The binder, a nanobody, covers a patch of helix, strand and loop on the DUF1653 domain-containing protein of Luteolibacter luteus, where charged side chains lie among aromatic and aliphatic ones. All structures and binding effects here are computed predictions; none has been measured.

Target sequence: MADLRGAIRHYRVIRFTYEGRKYEAEPHELGRNPVTGTYEVRTWVRKGPDDDLPGWKTFHYWKMRALDVMPDRFLPRVAKPQTLEFAG

Starting nanobody: QVQLVESGGGLVQAGGSLRLSCAASGFTNPPKLMWWYRQAPGKEREWVAAIDFLNGVTWYADSVKGRFTISRDNAKNTVYLQMNSLKPEDTAVYYCNVDEKVSFYYSNNYWGQGTQVTVSA

Modelled complex:
Amino acid sequence: MADLRGAIRHYRVIRFTYEGRKYEAEPHELGRNPVTGTYEVRTWVRKGPDDDLPGWKTFHYWKMRALDVMPDRFLPRVAKPQTLEFAG
Amino acid sequence: QVQLVESGGGLVQAGGSLRLSCAASGFTNPPKLMWWYRQAPGKEREWVAAIDFLNGVTWYADSVKGRFTISRDNAKNTVYLQMNSLKPEDTAVYYCNVDEKVSFYYSNNYWGQGTQVTVSA
């Protein structure tokens, strides 16, 4: 959690495994879902296996594995006010 | 009513300086991010500089690094763009763009009306 919060605060690119698949993404927000009580990470995914990339995806923190905070810094992106798209 | 007011544009000779301002008002939530964009006649709008209002982290396009400086005054919800060593290629309408965080899932994004910068040889 601390590594992810630091990456968000300092605009660092992250790499991680999610349901066995590898992603590279720009983490923008970490929030607690008020209904489920679980943490979610809103990201702009640069690279991954999904057909609709690059783009906005929200990940459940508890499913993220092998989180790596890269030295690369990203320019934050404007999120659209619309329905979130979850990976997996 | 959310309002963004750019000012400080004008006519300047090459090598000169200008300071642009973008005053933000009417936000329900504190602004988080602000960008400066510019658009020259016949060209696509391009990003120039950005700043995070809270932590002061800044970004610059390669074409302006070392010449332009973005800064903030959080008490006034105002962002500045100091443009030094201006070139004719910097001639454009300069726009500010502000991100207002509404919730974890939503942000609103607003554009100003722009301020003209003209750099003569």
């Amino acid at each position: 959690m601390a590594d992810l919060r630091g990456a968000i605060r300092h605009y660092r690119v992250i790499r991680f495994t999610y349901e066995g698949r590898k992603y590279e993404a720009e983490p923008h927000e970490l929030g607690r879902n008020p209904v489920t009580g679980t943490y979610e990470v809103r990201t702009w995914v640069r690279k991954g296996p999904d057909d609709d990339l690059p783009g906005w995806k929200t990940f459940h923190y508890w499913k993220m594995r092998a989180l790596d905070v890269m030295p690369d810094r990203f320019l934050p992106r404007v999120a659209k006010p619309q329905t979130l798209e979850f990976a997996g | 009513q959310v309002q963004l007011v750019e000012s400080g544009g004008g006519l300047v000779q090459a090598g000169g300086s200008l300071r642009l301002s973008c005053a933000a008002s009417g936000f329900t939530n504190p602004p988080k991010l602000m960008w400066w964009y510019r658009q020259a006649p016949g060209k696509e709008r391009e990003w120039v500089a950005a700043i995070d209002f809270l932590n002061g982290v800044t970004w610059y396009a390669d074409s302006v690094k070392g010449r332009f400086t973005i800064s903030r005054d959080n008490a006034k919800n105002t962002v500045y763009l100091q443009m030094n060593s201006l070139k004719p290629e910097d001639t454009a309408v300069y726009y500010c763009n502000v991100d207002e965080k509404v919730s974890f899932y939503y942000s609103n994004n607003y554009w100003g009306q722009g301020t003209q910068v003209t750099v003569s040889a």

Numbering runs sequentially along each chain, not by an antibody scheme. Every swap is in the binder, and each mutant is compared with the working design, the best so far.

## Mutant 1

Problem: What is the predicted binding outcome of aspartate 52 to valine with tyrosine 105 to arginine?

Solution: A reduction. In the working design, CDR2's Asp52 hydrogen-bonds to target Tyr11, while CDR3's Tyr105 hydrogen-bonds to target Glu40 and rests against Leu84. The mutant cannot be placed reliably. Valine has no side-chain group to keep the Tyr11 bond, but either swap could be responsible.

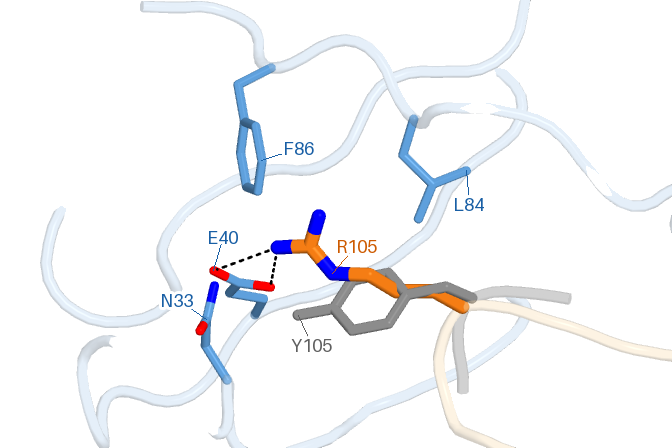
Tyrosine 105 to arginine near target Asn33, Glu40, Leu84 and Phe86, with the old side chain gray, the new orange and target residues blue. These views use one predicted model apiece and draw its polar contacts as dashes; the discussion ignores those that don't recur across predictions.

## Mutant 2

Problem: Is asparagine 97 to histidine with tyrosine 105 to phenylalanine expected to enhance or reduce affinity?

Solution: It is expected to reduce it. Asn97 only grazes target Val78, and phenylalanine lacks the hydroxyl that Tyr105 offers target Glu40. No dependable binding arrangement emerges, so contacts cannot apportion the blame.

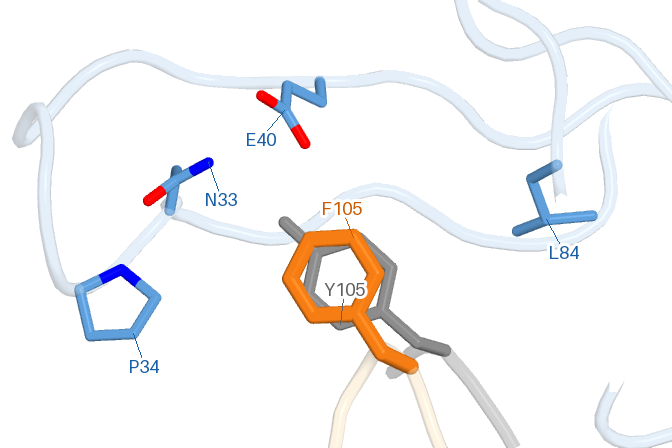
Tyrosine 105 to phenylalanine, with target Asn33, Pro34, Glu40 and Leu84.

## Mutant 3

Problem: Would aspartate 52 to glycine with serine 107 to proline strengthen the binder's grip?

Solution: No, the predicted grip weakens, and the binder's position becomes uncertain. Glycine removes the side chain bonded to target Tyr11. Proline constrains CDR3 where Ser107 brushes target Ala79 and Pro81. Either could hurt.

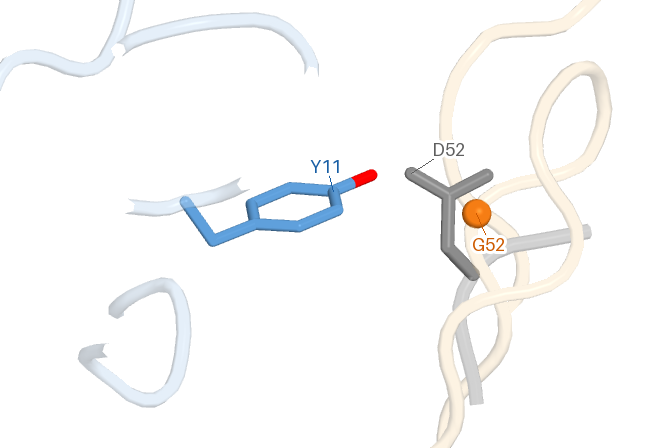
Aspartate 52 to glycine beside target Tyr11.

## Mutant 4

Problem: What is the modelled binding outcome of tyrosine 105 to proline with asparagine 109 to aspartate?

Solution: No meaningful shift. Pro105 gives up the bond to target Glu40 and only skims the surface. Asp109 gains a salt bridge with target Lys80, and binder Trp35 adds contact with target Leu75 and Pro76. Gains may offset losses; the working design stays.

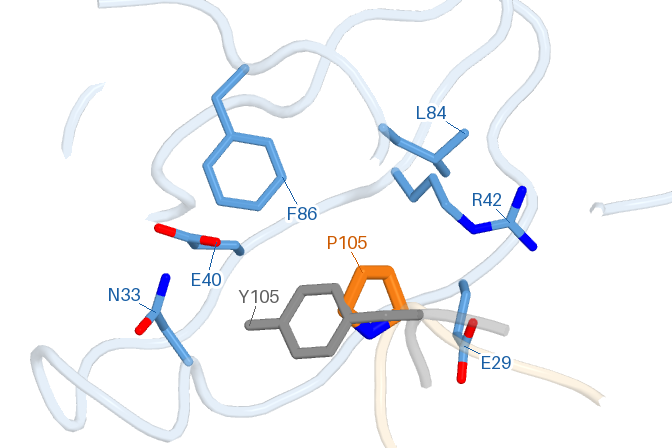
Tyrosine 105 to proline, with target residues including Glu29, Glu40, Arg42 and Leu84.

## Mutant 5

Problem: Is lysine 32 to asparagine with phenylalanine 104 to tyrosine expected to raise or lower affinity?

Solution: It is expected to lower it, with no reliable placement. CDR1's Lys32 lightly touches target Tyr11 and His28, whereas CDR3's Phe104 nestles against the target strands at Glu29 to Gly31 and Glu40 to Arg42. An added hydroxyl may fit poorly there, though that swap is not tested alone.

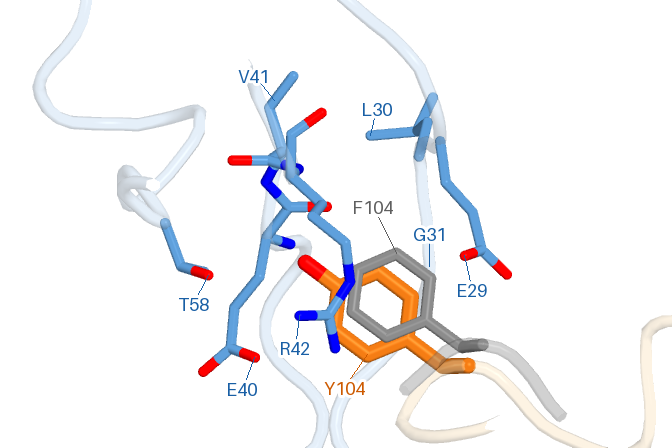
Phenylalanine 104 to tyrosine, with target Glu29 to Gly31, Glu40 to Arg42 and Thr58.

## Mutant 6

Problem: Would tyrosine 110 to tryptophan tighten the grip?

Solution: No, predicted binding stays roughly where it is. Neither ring keeps steady contact with the target from this CDR3 position, so the larger one seems to have nothing to engage. Tyr110 stays.

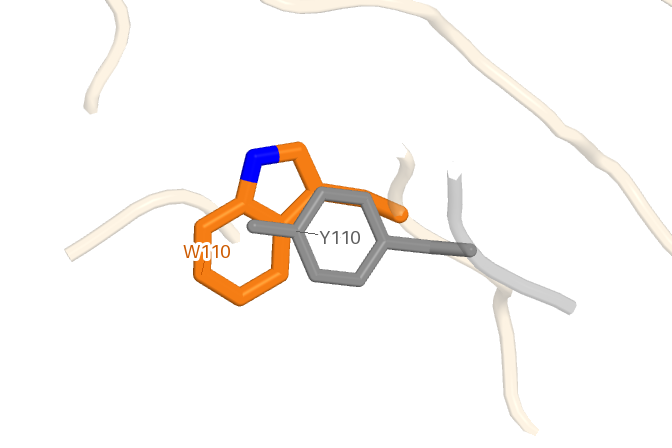
Tyrosine 110 to tryptophan, with no target residue near enough to draw.

## Mutant 7

Problem: What is the predicted effect on binding of lysine 101 to arginine with phenylalanine 104 to arginine?

Solution: A reduction, and the binding geometry is unresolved. Lys101 forms a salt bridge with target Glu29, which arginine could in principle keep. Replacing Phe104's ring with a positive charge near target Arg42 seems the likelier problem.

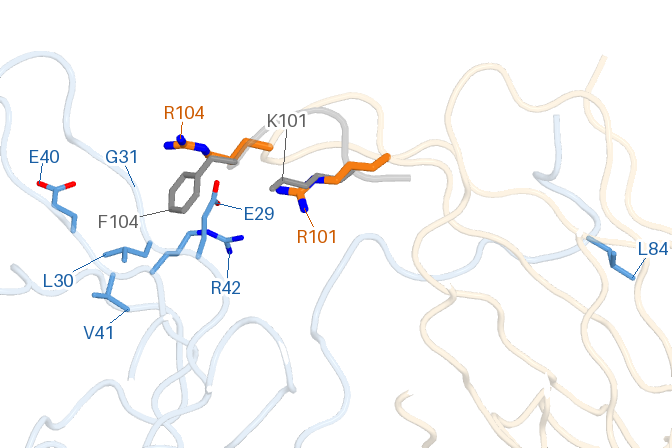
Lysine 101 and phenylalanine 104, each to arginine, with target residues including Glu29, Glu40 and Arg42.

## Mutant 8

Problem: Is lysine 32 to tyrosine with asparagine 109 to phenylalanine expected to be affinity-enhancing or affinity-reducing?

Solution: Expected to be reducing. The original side chains make only glancing contact, Lys32 with target Tyr11 and His28, and Asn109 with target Val78. Bulky rings might crowd these spots, but without a trustworthy complex the cause is unclear.

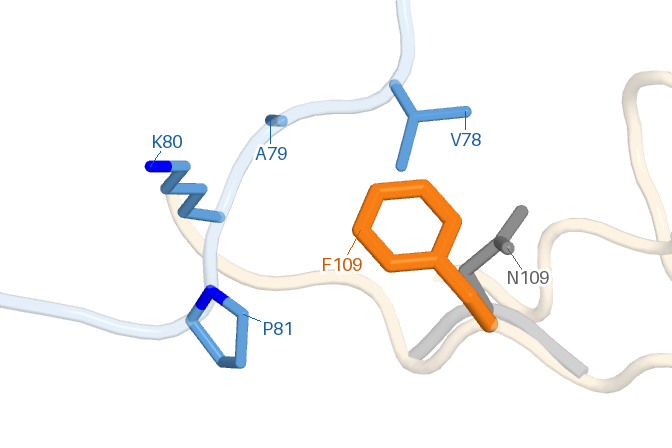
Asparagine 109 to phenylalanine, overlaid on the earlier design's pose beside target Val78 to Pro81.

## Mutant 9

Problem: Would leucine 54 to asparagine, valine 57 to isoleucine and tyrosine 105 to phenylalanine strengthen the grip?

Solution: No, modelled binding holds about level. Position 54 makes no lasting contact either way. Ile57 keeps target Arg73 and also reaches Tyr11, while Phe105 keeps target Leu84 but loses the Glu40 bond. Binder Thr58's backbone bond to Arg73 also goes. Phe105 is thus tolerable here, but none of these swaps is kept.

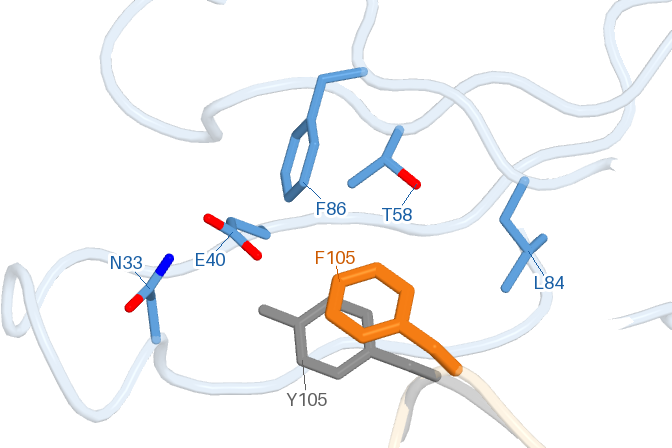
Tyrosine 105 to phenylalanine, with target residues including Asn33, Glu40 and Leu84.

## Mutant 10

Problem: What is the computed binding outcome of asparagine 55 to leucine with valine 57 to isoleucine?

Solution: An improvement. Asn55's hydrogen bond to the backbone of target Arg9 gives way to Leu55 lying against Arg9 and His10. Ile57 and binder Lys32 both gain packing against target Tyr11, although binder Thr58 loses its bond to target Arg73. Better nonpolar coverage plausibly outweighs the lost bonds. Both swaps enter the working design.

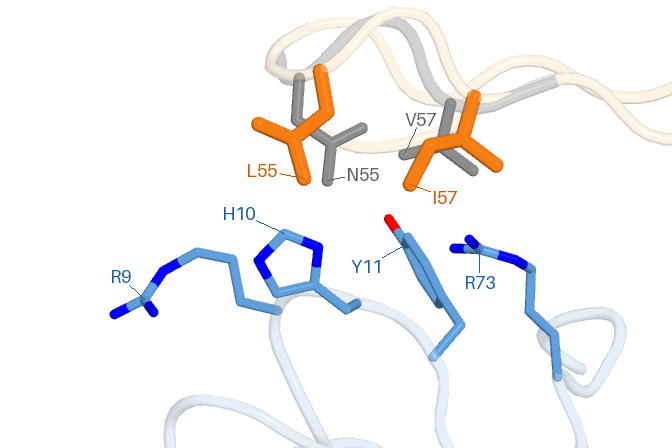
Asparagine 55 to leucine and valine 57 to isoleucine, with target Arg9, His10, Tyr11 and Arg73.

## Mutant 11

Problem: Is leucine 33 to asparagine expected to enhance or reduce affinity?

Solution: It is expected to enhance it greatly. Binder Leu33, in CDR1, sits against target Tyr11 and Pro76. Asparagine keeps the Pro76 contact and hydrogen-bonds to Tyr11, while binder Trp35 gains contact with target Arg77. A similarly sized polar side chain probably suits the tyrosine's hydroxyl better. This swap is carried forward.

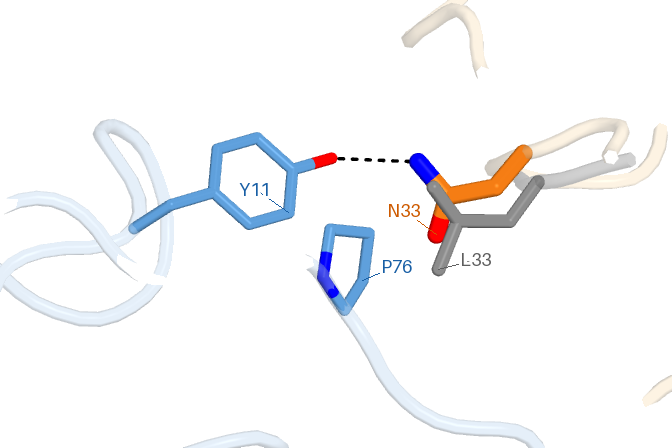
Leucine 33 to asparagine beside target Tyr11 and Pro76.

## Mutant 12

Problem: Would leucine 55 to asparagine strengthen the binder's hold?

Solution: No, it weakens the predicted hold. The backbone bond to target Arg9 returns, but the packing against Arg9 and His10 disappears. Binder Lys32 also loses target Tyr11, and binder Trp59 loses target Arg73. This lone reversal supports leucine in its own right, probably for its nonpolar surface.

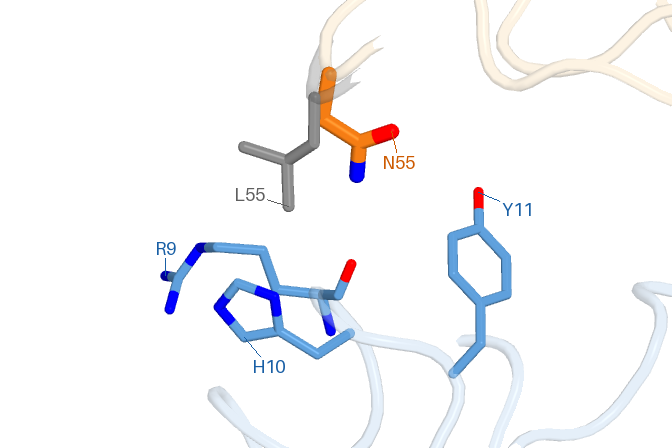
Leucine 55 to asparagine, with target Arg9, His10 and Tyr11.

## Mutant 13

Problem: What is the predicted binding outcome of isoleucine 57 to glutamine with phenylalanine 104 to aspartate?

Solution: A large reduction. Gln57 hydrogen-bonds to target Arg73 but loses Tyr11. Asp104 merely brushes target Leu30 and Gly31, giving up phenylalanine's broad packing and backbone bond to target Arg42. The binder shifts, and target Glu29 trades its salt bridge with binder Lys101 for one with Lys32. The new polar contacts apparently cannot replace the lost packing.

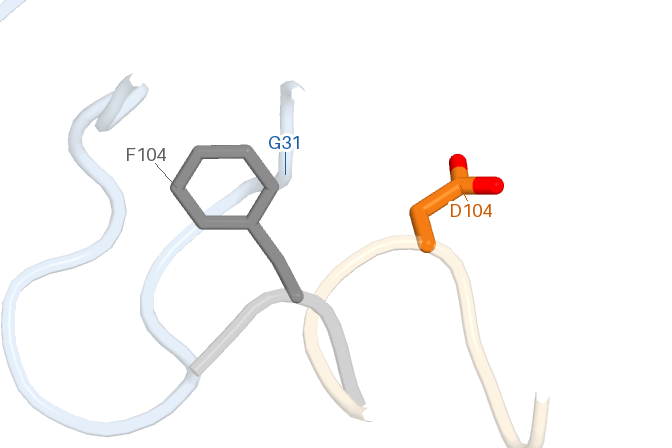
Phenylalanine 104 to aspartate near target Gly31, with the old binder overlaid on the new pose.

## Mutant 14

Problem: Are leucine 54 to aspartate, aspartate 99 to asparagine and tyrosine 110 to tryptophan together expected to raise or lower affinity?

Solution: They are expected to raise it. Position 54, previously idle, forms a salt bridge with target Arg9. Asn99 stays against target Val78 but drops a bond to Ala79's backbone. Trp110 now lies against target Phe86, Ala87 and Gly88. Binder Ser107 gains hydrogen bonds to target Gln82 and Thr83, and binder Tyr105 to target Asn33.

Trp110 makes no difference alone in mutant 6, so its contacts seem to depend on context. No single swap can be credited, and all three are kept.

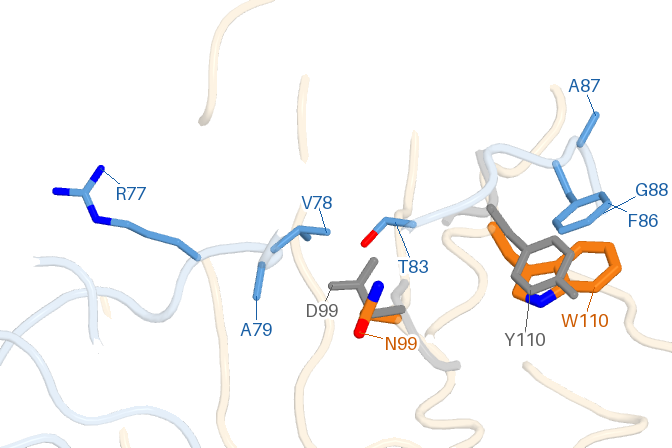
Aspartate 99 to asparagine and tyrosine 110 to tryptophan, with target residues including Val78, Ala79 and Phe86 to Gly88.

## Mutant 15

Problem: Would leucine 55 to glutamine, serine 103 to lysine and tryptophan 110 to valine tighten the grip?

Solution: No, the modelled grip weakens sharply. Gln55 only grazes target Arg9 and His10, Lys103 loses serine's faint touch on target Glu29, and Val110 no longer reaches the target's tail. The binder moves, and its Phe104 loses packing against target Arg42 and Thr58. Lost packing in both CDR2 and CDR3 may explain the size of the drop.

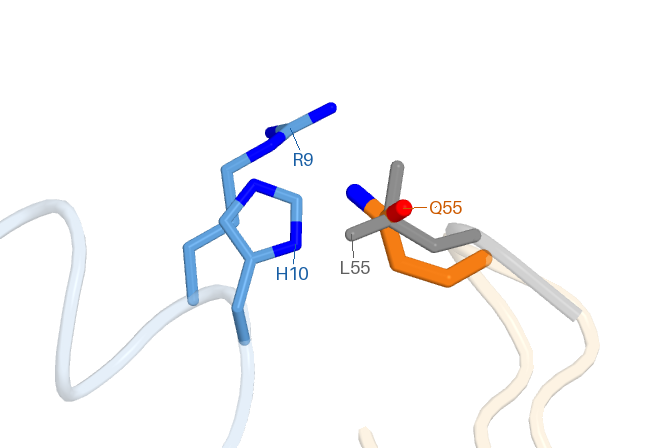
Leucine 55 to glutamine beside target Arg9 and His10.

## Mutant 16

Problem: What is the predicted binding outcome of asparagine 109 to glutamate?

Solution: A reduction. By now Asn109 pairs its backbone with target Leu84 and Phe86 and hydrogen-bonds to Glu85. Glu109 keeps target Val78 and gains a salt bridge with Lys80, but loses those bonds. Binder Ser107's bonds to target Gln82 and Thr83 go too. The salt bridge seems a poor trade for this strand pairing, which Asn109 does not yet make in mutant 4.

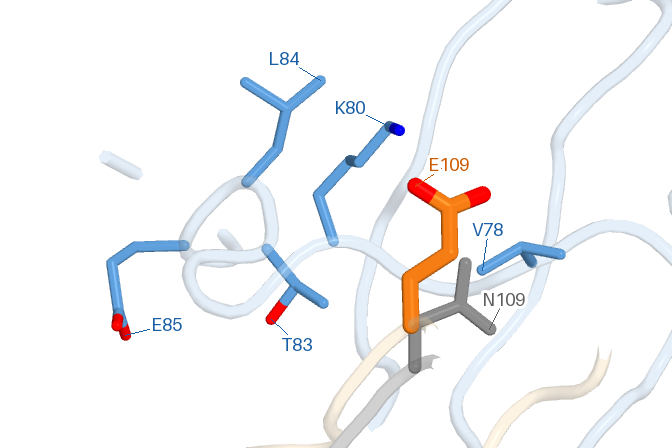
Asparagine 109 to glutamate, with target Val78, Lys80 and Thr83 to Glu85.

## Mutant 17

Problem: Is the combination of leucine 55 to glutamine, lysine 101 to asparagine and tyrosine 106 to isoleucine expected to enhance or reduce affinity?

Solution: It is expected to reduce it. Gln55 retains target Arg9 but loses His10, and Ile106 loses tyrosine's contact with target Gln82. Asn101 hydrogen-bonds to target Glu29, which Lys101 by now scarcely touches, but this apparently fails to repay the lost packing.

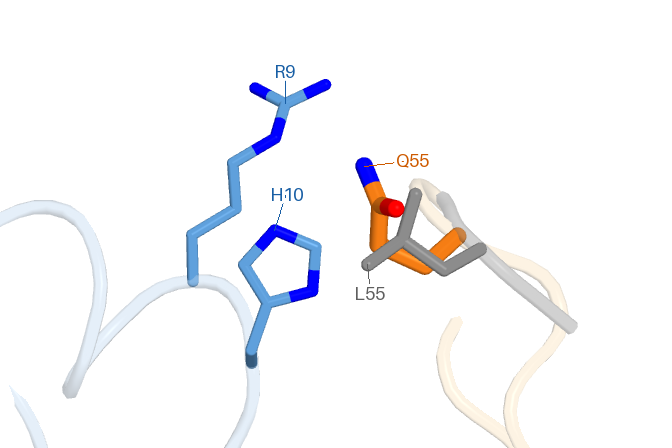
Leucine 55 to glutamine, with target Arg9 and His10.

## Mutant 18

Problem: Would aspartate 52 to tyrosine, tyrosine 105 to tryptophan and serine 107 to threonine strengthen the grip?

Solution: No, predicted binding is far weaker, with no credible placement. Each swap enlarges a hydrogen-bonding residue: Asp52 bonds to target Tyr11, Tyr105 to target Asn33 and Glu40, and Ser107 to target Gln82 through Leu84. Crowding is plausible, but the culprit is unknown.

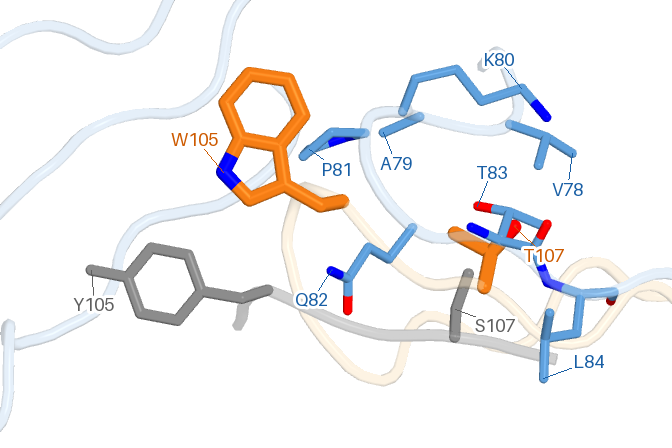
Tyrosine 105 to tryptophan and serine 107 to threonine, overlaid on the earlier design's pose beside target Val78 to Leu84.

## Mutant 19

Problem: What is the computed binding outcome of isoleucine 57 to valine with phenylalanine 104 to leucine?

Solution: A large reduction. Val57 keeps target Arg73 but loses Tyr11. Leu104 retains target Glu29, Gly31 and the backbone bond to Arg42, yet loses packing against Leu30, Glu40, Arg42 and Thr58. Both side chains remain hydrophobic, so size and shape probably matter.

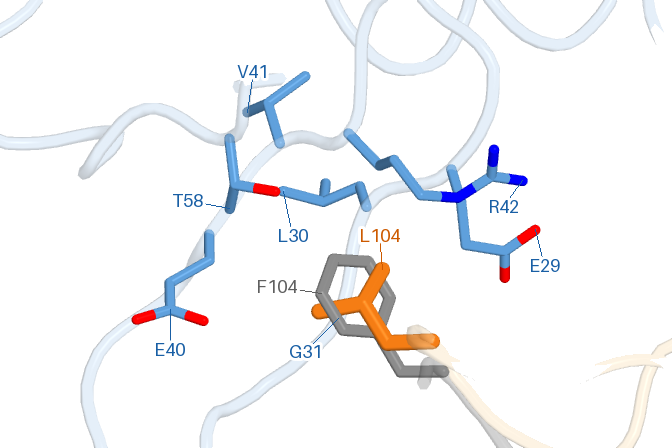
Phenylalanine 104 to leucine, with target Glu29 to Gly31, Glu40 to Arg42 and Thr58.

## What this target wants

The best design is mutant 14, predicted to bind far better than the start, with a confidently modelled interface. It carries Asn33, Asp54, Leu55, Ile57, Asn99 and Trp110.

Final nanobody: QVQLVESGGGLVQAGGSLRLSCAASGFTNPPKNMWWYRQAPGKEREWVAAIDFDLGITWYADSVKGRFTISRDNAKNTVYLQMNSLKPEDTAVYYCNVNEKVSFYYSNNWWGQGTQVTVSA

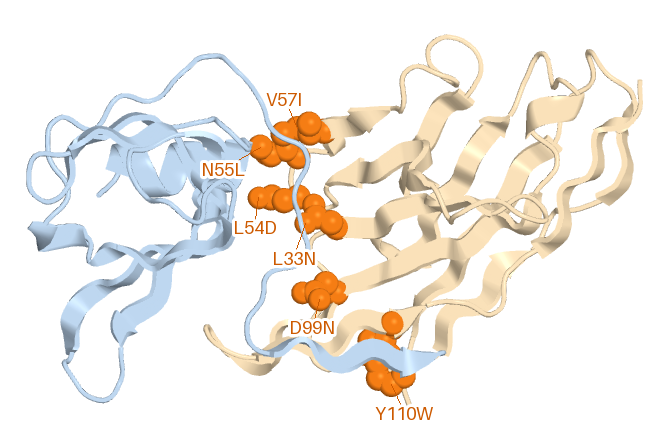
The final complex, target pale blue and binder pale orange, with side chains that differ from the start as orange spheres.

Around target Tyr11, the predictions favor compact hydrogen-bonding partners, binder Asn33 and Asp52, beside aliphatic Leu55 and Ile57. Binder Asp54 complements target Arg9. Binder Trp35, Trp47 and Trp59 cover the target loop from Arg73 to Val78, though none is varied.

In CDR3, they favor phenylalanine at 104 against the target's strands, and Ser107 and Asn109 pairing with the target's Gln82 to Phe86 stretch, with Trp110 covering the tail and Trp111 extending the pairing. Position 105 appears more forgiving, at least in the early design.

The predictions argue against polar amides at 55 and glutamate at 109. Every mutant replacing Asp52 or Phe104 also fares worse, although always with other swaps present. A new hydrogen bond or salt bridge looks most promising when it leaves existing packing and backbone pairing intact.